# Antibody substitutions against a PadR regulator domain

The target is the transcription regulator PadR N-terminal domain-containing protein from Bacillota.

Target sequence: MIGGSTNLLVLTLLQEQDRYGYEMIKELESRSDRTFLFKEGTLYPVLHKLENNGLVTSYMAKGETGKERKYYKITGKGQKQLAEEKQTWETFSVSVNKVIGGNAHAFS

Starting antibody Fv, numbered sequentially along each chain: VH: EVQLVQSGAEVKKPGESLKISCKGSGYTFTKYAIGWVRQMPGKGLEWMGIIFPRNSLIRYSPSFQGQVTISADKSISTAYLQWSSLKASDTAMYYCARDLGGFHPMAFWGQGTLVTVSS VL: DIQMTQSPSSLSASVGDRVTITCRASQSIGDDLNWYQQKPGKAPKLLIYAADTLQSGVPSRFSGSGSGTDFTLTISSLQPEDFATYYCQQYHDFPFTFGQGTKVEVK

Co-folded model of the target and the binder:
Amino acid sequence: MIGGSTNLLVLTLLQEQDRYGYEMIKELESRSDRTFLFKEGTLYPVLHKLENNGLVTSYMAKGETGKERKYYKITGKGQKQLAEEKQTWETFSVSVNKVIGGNAHAFS
Amino acid sequence: EVQLVQSGAEVKKPGESLKISCKGSGYTFTKYAIGWVRQMPGKGLEWMGIIFPRNSLIRYSPSFQGQVTISADKSISTAYLQWSSLKASDTAMYYCARDLGGFHPMAFWGQGTLVTVSS
Amino acid sequence: DIQMTQSPSSLSASVGDRVTITCRASQSIGDDLNWYQQKPGKAPKLLIYAADTLQSGVPSRFSGSGSGTDFTLTISSLQPEDFATYYCQQYHDFPFTFGQGTKVEVK
Repeated sequence: MIGGSTNLLVLTLLQEQDRYGYEMIKELESRSDRTFLFKEGTLYPVLHKLENNGLVTSYMAKGETGKERKYYKITGKGQKQLAEEKQTWETFSVSVNKVIGGNAHAFS
Repeated sequence: EVQLVQSGAEVKKPGESLKISCKGSGYTFTKYAIGWVRQMPGKGLEWMGIIFPRNSLIRYSPSFQGQVTISADKSISTAYLQWSSLKASDTAMYYCARDLGGFHPMAFWGQGTLVTVSS
Repeated sequence: DIQMTQSPSSLSASVGDRVTITCRASQSIGDDLNWYQQKPGKAPKLLIYAADTLQSGVPSRFSGSGSGTDFTLTISSLQPEDFATYYCQQYHDFPFTFGQGTKVEVK
């Protein structure tokens, strides 16, 4: 997966709800039918970079189990970046499909 | 066709308990946060708190911490606001609202529940 | 708590006027600001989020600007349906406080 795509995935999950790191790992695994298998050591550098760029913030809170966890929250800047990256991805995907979708050749 | 339908107006006496509801439809309930907003007669909007139904994370405004309980029942797509002992100062309109994601822009609002507490 | 102060608290305007409402945060909130419209007896309606992003279905005469502590809602040409009360709200830190509101009245 291209590095910019990881930002898109994380911001997409945080646009839905505040989440903690492990929750995001499991959600990406589940939604992608195990295509995206992140570990905490892989995901946390992405989260730190997003926070440093002002795209997310974090806070400590207790969830359903009462266990204190570090939750991440998308910012207004993050929402704008996500919208731009989604548009770029959609345009890219349509263009790719125009090239490959008009031909029955397999690109598997 | 996202809709939030709140329970009907309530007339109560001080000391009584109350639980009002907010039922979401037209979307996946667990994907979005539900916020609660108070508006006292003739006054502005006050943020009370928020719940994320997927993971049951709840955050309260300090002004409402310990004064109300926010909860949700995922199986029936419903959020709740409740008091164990109402005060006359709880007389207000109460709105629930669903965000766009990121729990902040309250894009979809319930019609409001008027709560009147008087002796 | 982050305090949000709107200015003015009320104003009178005519159809066609350019209307400007300001909102000031007590500390930097980046772009984490929403604008809402509320008509009497109705629930609030989201107009703008992330300081300047227009919500779907909101007319283009509404615009938002600002970053940090100072924010502006502008109605470029006031319409009859725009007489209402407008609120800003920050969502930078809990609690997500509202401004006190600005009532836009017919002149």

All structures here are computed, and every statement about binding is a prediction from a modeled interface score, not a measurement.

## Heavy Lys31 to Ser

Changing heavy Lys31 to Ser, in CDR-H1, lowers predicted affinity. The lysine only grazes target Glu16 and Gln17, and the variant has no reliable modeled pose. Losing a positive charge near Glu16 may matter, but such faint contacts explain little.

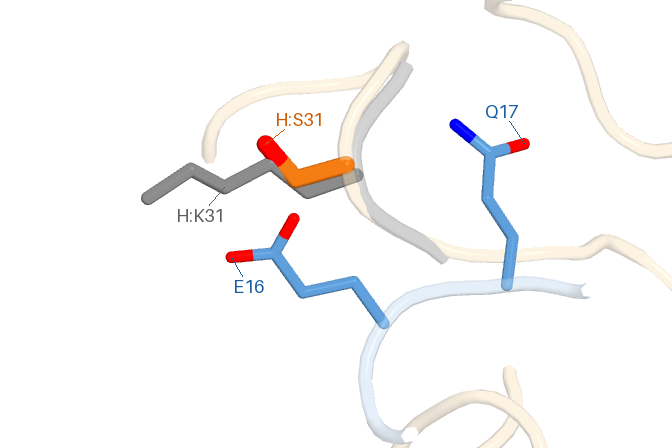
Heavy Lys31 to Ser near target Glu16 and Gln17, with the old side chain gray, the new one orange and target residues blue. Throughout, dashed lines are the polar contacts of just the one model drawn; a bond that most other predictions lack is treated as absent in the text.

## Light Asp52 to Asn

Light Asp52 to Asn, in CDR-L2, is inferior by the score. The aspartate forms a salt bridge with target Lys80, which a neutral amide cannot do. That is a plausible cause, although the variant cannot be placed with confidence.

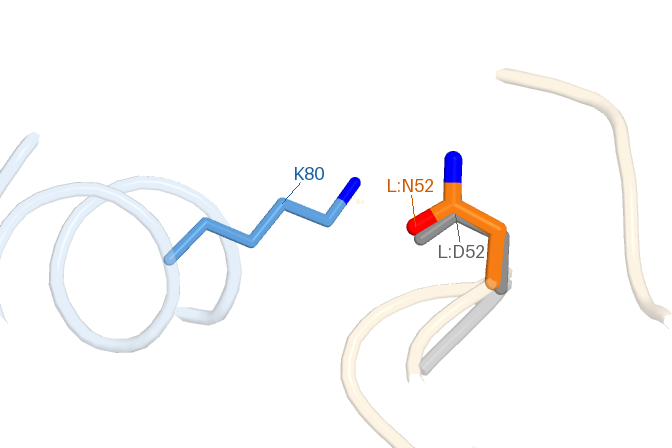
Light Asp52 to Asn beside target Lys80.

## Heavy Arg54 to Lys

With heavy Arg54 to Lys, in CDR-H2, predicted affinity is about unchanged. Arginine pairs with target Glu27 but lies near the like-charged Arg19. Lysine keeps the salt bridge and rests against target Gln17, so either cation seems adequate in this parent.

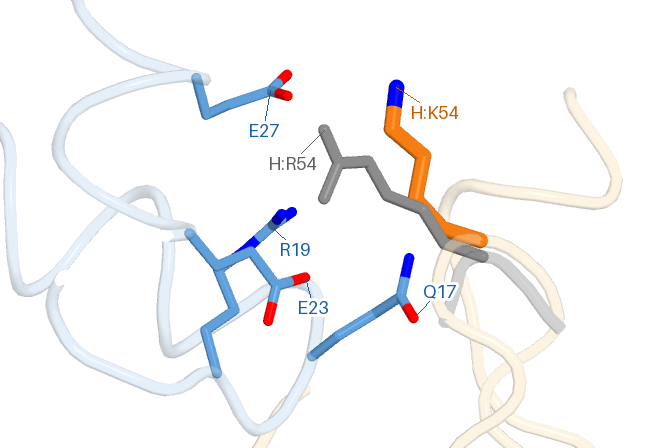
Heavy Arg54 to Lys with target Gln17, Arg19, Glu23 and Glu27.

## Heavy His104 to Met

Predicted affinity is lower for heavy His104 to Met, in CDR-H3. Histidine lies against target Lys73, and the methionine variant finds no dependable pose. A flat, polar ring may suit this spot better than a flexible, nonpolar chain.

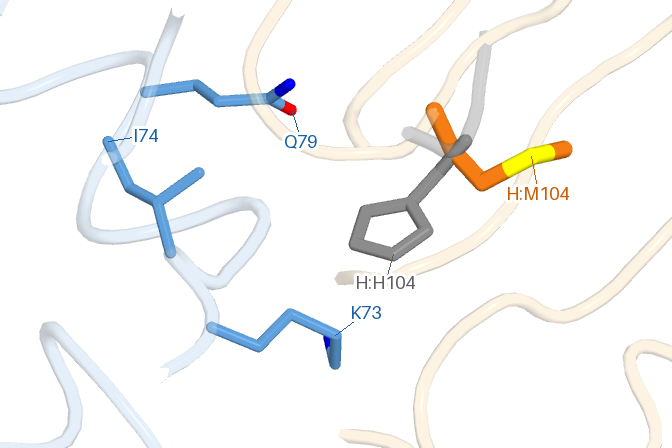
Heavy His104 to Met with target Lys73, Ile74 and Gln79.

## Heavy Lys31 to Asn

Heavy Lys31 to Asn also scores as inferior to the parent, and its placement is uncertain. Both short, neutral replacements fare poorly, suggesting that lysine's length or charge counts for more than its slight contact with target Glu16 and Gln17 implies.

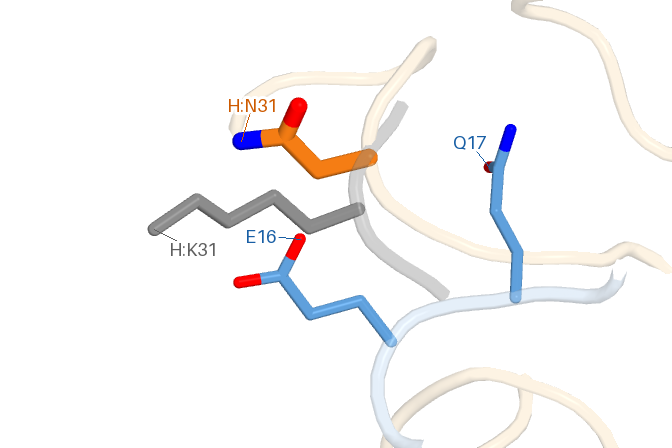
Heavy Lys31 to Asn near target Glu16 and Gln17.

## Heavy Leu57 to Gln and heavy Gly102 to Lys

Together, heavy Leu57 to Gln and Gly102 to Lys give lower predicted affinity. In the parent, Leu57 of CDR-H2 nestles against target Tyr59 and Tyr71, while Gly102 of CDR-H3 hydrogen-bonds to target Gln15, backbone to backbone. Glutamine might weaken the aromatic packing, or lysine might crowd the close backbone approach. No convincing pose emerges, and the two effects cannot be separated.

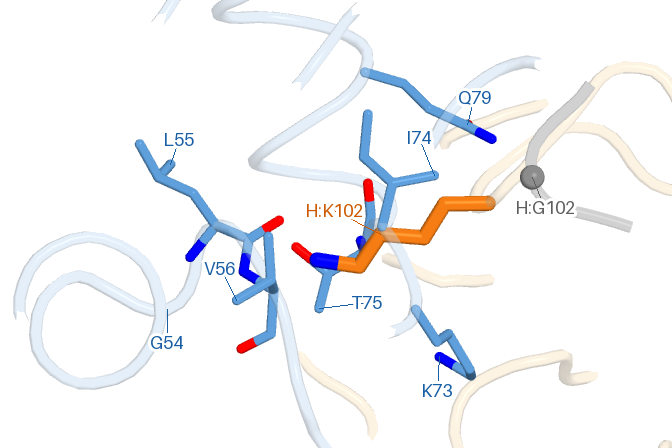
Heavy Gly102 to Lys, with the variant overlaid on the parent's pose, near target residues including Lys73, Ile74, Thr75 and Gln79.

## Heavy Pro105 to Phe and light Asp52 to Glu

The variant pairing heavy Pro105 to Phe with light Asp52 to Glu is inferior by the score. Pro105, in CDR-H3, just brushes target Gln79, and phenylalanine adds bulk while freeing the backbone. Glutamate keeps the charge that pairs with target Lys80 but extends its reach. Either could disturb the fit, and the modeled pose is too uncertain to say how.

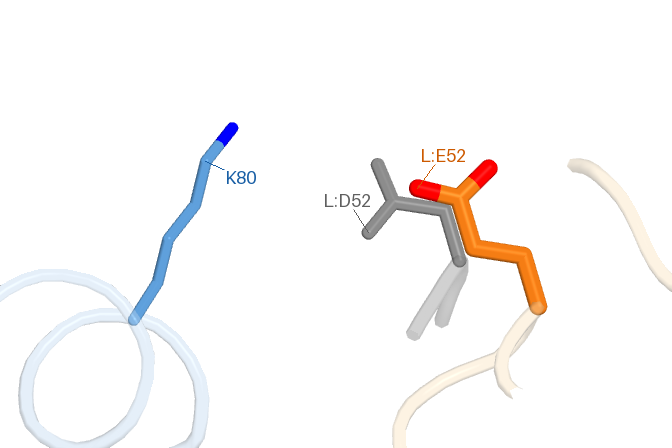
Light Asp52 to Glu beside target Lys80.

## Heavy Phe103 to Leu and light Thr53 to Ile

With heavy Phe103 to Leu and light Thr53 to Ile, predicted affinity is much higher. In CDR-H3, Phe103 has no stable target contact, whereas leucine settles against target Ile74 and Gln79. In CDR-L2, Thr53 hardly reaches target Lys80, whereas isoleucine packs against it. Both aliphatic side chains plausibly bury more nonpolar surface, though neither is tested alone.

Elsewhere, heavy Arg54 gains packing and a hydrogen bond with target Gln17. Heavy Phe52 leaves Gln17, heavy Asn55 loses its bond to target Glu23, and light Ala50 comes away from target Gly76. This variant becomes the parent.

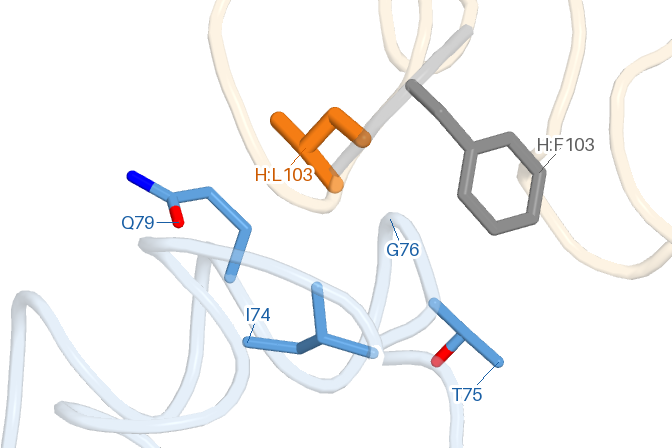
Heavy Phe103 to Leu, with the old binder overlaid on the new pose, near target Ile74, Thr75, Gly76 and Gln79.

## Heavy Arg59 to Lys and heavy Gly101 to Asp

Against the new parent, heavy Arg59 to Lys with Gly101 to Asp has far lower predicted affinity. Lys59, in CDR-H2, lies on target Tyr59 as arginine does. Asp101, in CDR-H3, presses on target Gln15, where glycine only skims Gln15 and Glu16. Meanwhile, the heavy Thr30 backbone and Arg54 both lose hydrogen bonds to target Gln17. An acid near Glu16 may unsettle this region, but the lysine could also contribute.

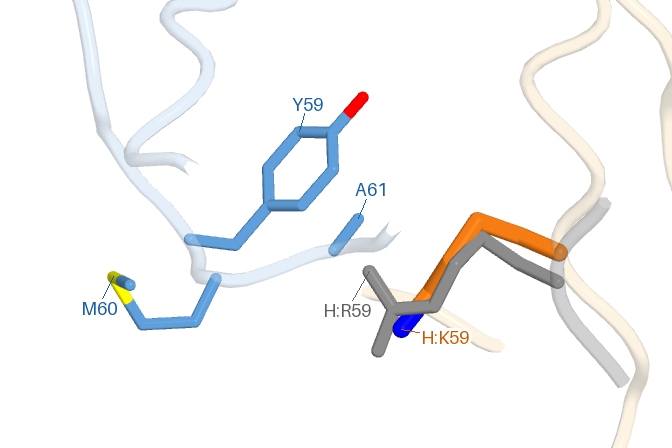
Heavy Arg59 to Lys with target Tyr59, Met60 and Ala61.

## Heavy Arg59 to Trp and heavy Gly102 to Ser

Combining heavy Arg59 to Trp and Gly102 to Ser is markedly inferior by the score, with no trustworthy pose. The parent's arginine touches target Tyr59, and its glycine bonds to the target Gln15 backbone. Tryptophan may be too bulky, or even serine may hinder a loop shape that glycine allows.

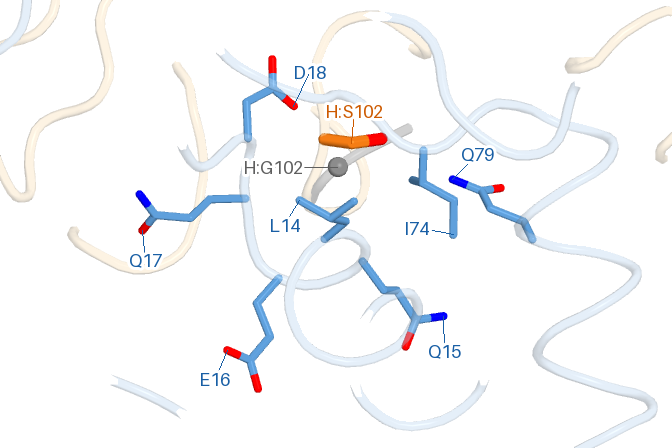
Heavy Gly102 to Ser with target Leu14 through Asp18, Ile74 and Gln79.

## Heavy Arg59 to Leu and heavy Gly102 to Tyr

Predicted affinity is again much lower with heavy Arg59 to Leu and Gly102 to Tyr. Leucine keeps the contact with target Tyr59. Tyr102 packs against target Gln15 and Gln79 but gives up the backbone hydrogen bond, and heavy Leu103 adds a contact with target Thr75. Heavy Thr30 loses its bond to target Gln17, and heavy Arg54 moves away from target Arg19 and loses its salt bridge, which in this parent is with Glu23. The added packing apparently does not repay the lost polar bonds, although neither substitution can be singled out.

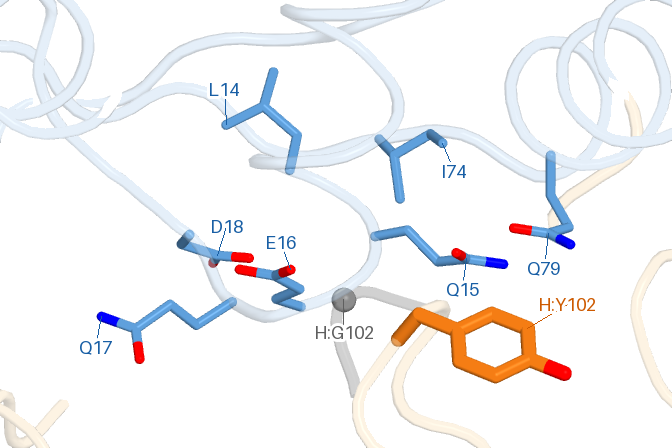
Heavy Gly102 to Tyr with target Leu14 through Asp18, Ile74 and Gln79.

## Heavy Lys31 to Asn and heavy Leu103 to Phe

Heavy Lys31 to Asn together with Leu103 to Phe is far inferior by the score. In this parent, the Lys31 backbone hydrogen-bonds to target Gln17, while asparagine makes only glancing contact with Glu16 and Gln17. Phe103 touches target Gln15 as well as Ile74 and Gln79. Heavy Phe52 regains target Gln17, but heavy Arg54 loses its bridge to target Glu23. Since Asn31 was unfavorable alone earlier, this result does not isolate the value of Leu103.

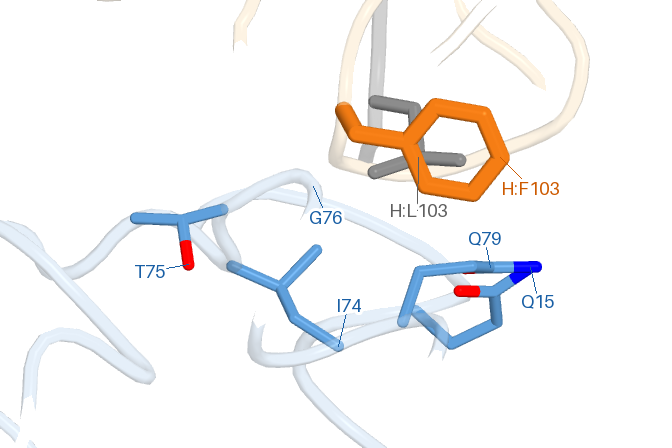
Heavy Leu103 to Phe with target Gln15, Ile74, Thr75, Gly76 and Gln79.

## Light Phe94 to Met

Light Phe94 to Met, in CDR-L3, yields lower predicted affinity. Phenylalanine sits against target Tyr59, but methionine scarcely meets Tyr59 or Asp18. Hydrophobicity alone seems insufficient here, and a rigid aromatic ring probably fits the tyrosine better.

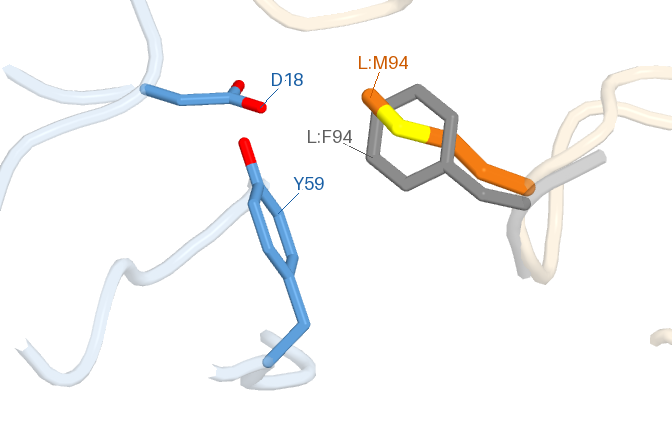
Light Phe94 to Met with target Asp18 and Tyr59.

## Heavy Arg54 to Lys and light Phe94 to Arg

The score rates heavy Arg54 to Lys plus light Phe94 to Arg as inferior. Arg54 hydrogen-bonds to target Gln17 and the Asp18 backbone and pairs with Glu23, whereas lysine only bridges to Glu27. Arg94 makes no lasting contact, leaving target Tyr59 without its phenylalanine partner. Heavy Phe52 returns to target Gln17, and heavy Asn55 bonds to the target Asp18 backbone and Glu23. Lys54 was tolerated in the earlier parent, but arginine now does more, so both substitutions may carry a cost.

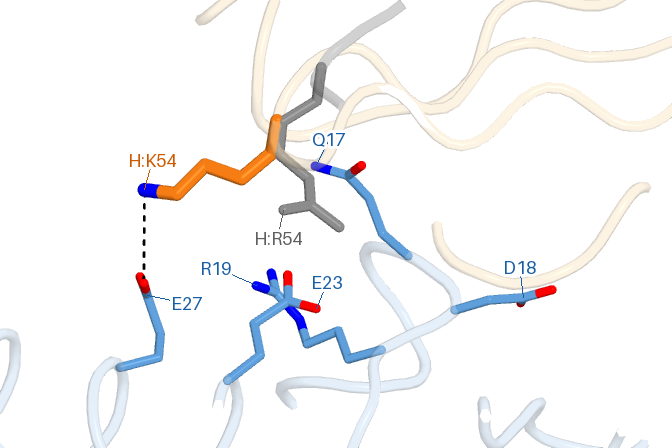
Heavy Arg54 to Lys with target Gln17, Asp18, Arg19, Glu23 and Glu27.

## Heavy Phe52 to Asn

For heavy Phe52 to Asn, in CDR-H2, predicted affinity is higher. Phenylalanine rests on target Asp18, while asparagine hydrogen-bonds to target Gln17. A small amide plausibly suits this polar loop better than a nonpolar ring beside an acid. The gain comes even though heavy Arg59 loses contact with target Tyr59, and the substitution is kept.

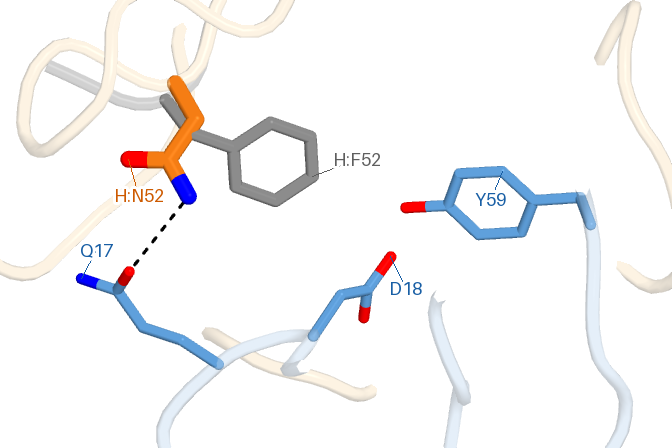
Heavy Phe52 to Asn with target Gln17, Asp18 and Tyr59.

## The resulting design

The best design carries heavy Phe52 to Asn, heavy Phe103 to Leu and light Thr53 to Ile. Its interface is modeled with confidence, and its predicted affinity is much higher than that of the starting antibody.

Final sequence: VH: EVQLVQSGAEVKKPGESLKISCKGSGYTFTKYAIGWVRQMPGKGLEWMGIINPRNSLIRYSPSFQGQVTISADKSISTAYLQWSSLKASDTAMYYCARDLGGLHPMAFWGQGTLVTVSS VL: DIQMTQSPSSLSASVGDRVTITCRASQSIGDDLNWYQQKPGKAPKLLIYAADILQSGVPSRFSGSGSGTDFTLTISSLQPEDFATYYCQQYHDFPFTFGQGTKVEVK

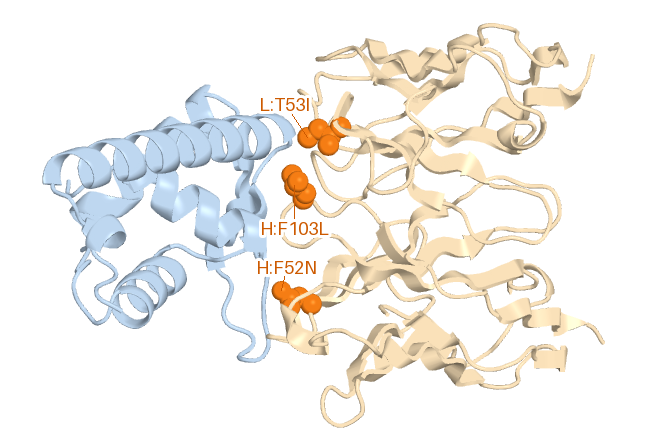
The final complex, with the target pale blue, the binder pale orange and side chains that differ from the start as orange spheres.

## What the predictions favor

Around target Gln15 to Asp18, the predictions favor hydrogen-bond partners. Heavy Asn52, Arg54 and the backbones of Thr30 and Lys31 converge on target Gln17. Heavy Arg54 also pairs with target Glu23, heavy His104 engages target Asp18 and Lys73, and heavy Gly102 meets the target Gln15 backbone.

Target Tyr59 and its neighbors Ala61 and Tyr71 suit nonpolar packing from heavy Leu57, with aromatic light Phe94 also on Tyr59. At target Ile74, Gln79 and Lys80, the favored pair is aliphatic heavy Leu103 and light Ile53, while light Asp31 and Asp52 complement the charge of Lys80.

The predictions discourage neutralizing light Asp52, putting short neutral residues at heavy 31, and replacing heavy His104 or light Phe94 with methionine. Keeping heavy Gly101 and Gly102 also looks prudent, though their replacements are only ever tested alongside other substitutions.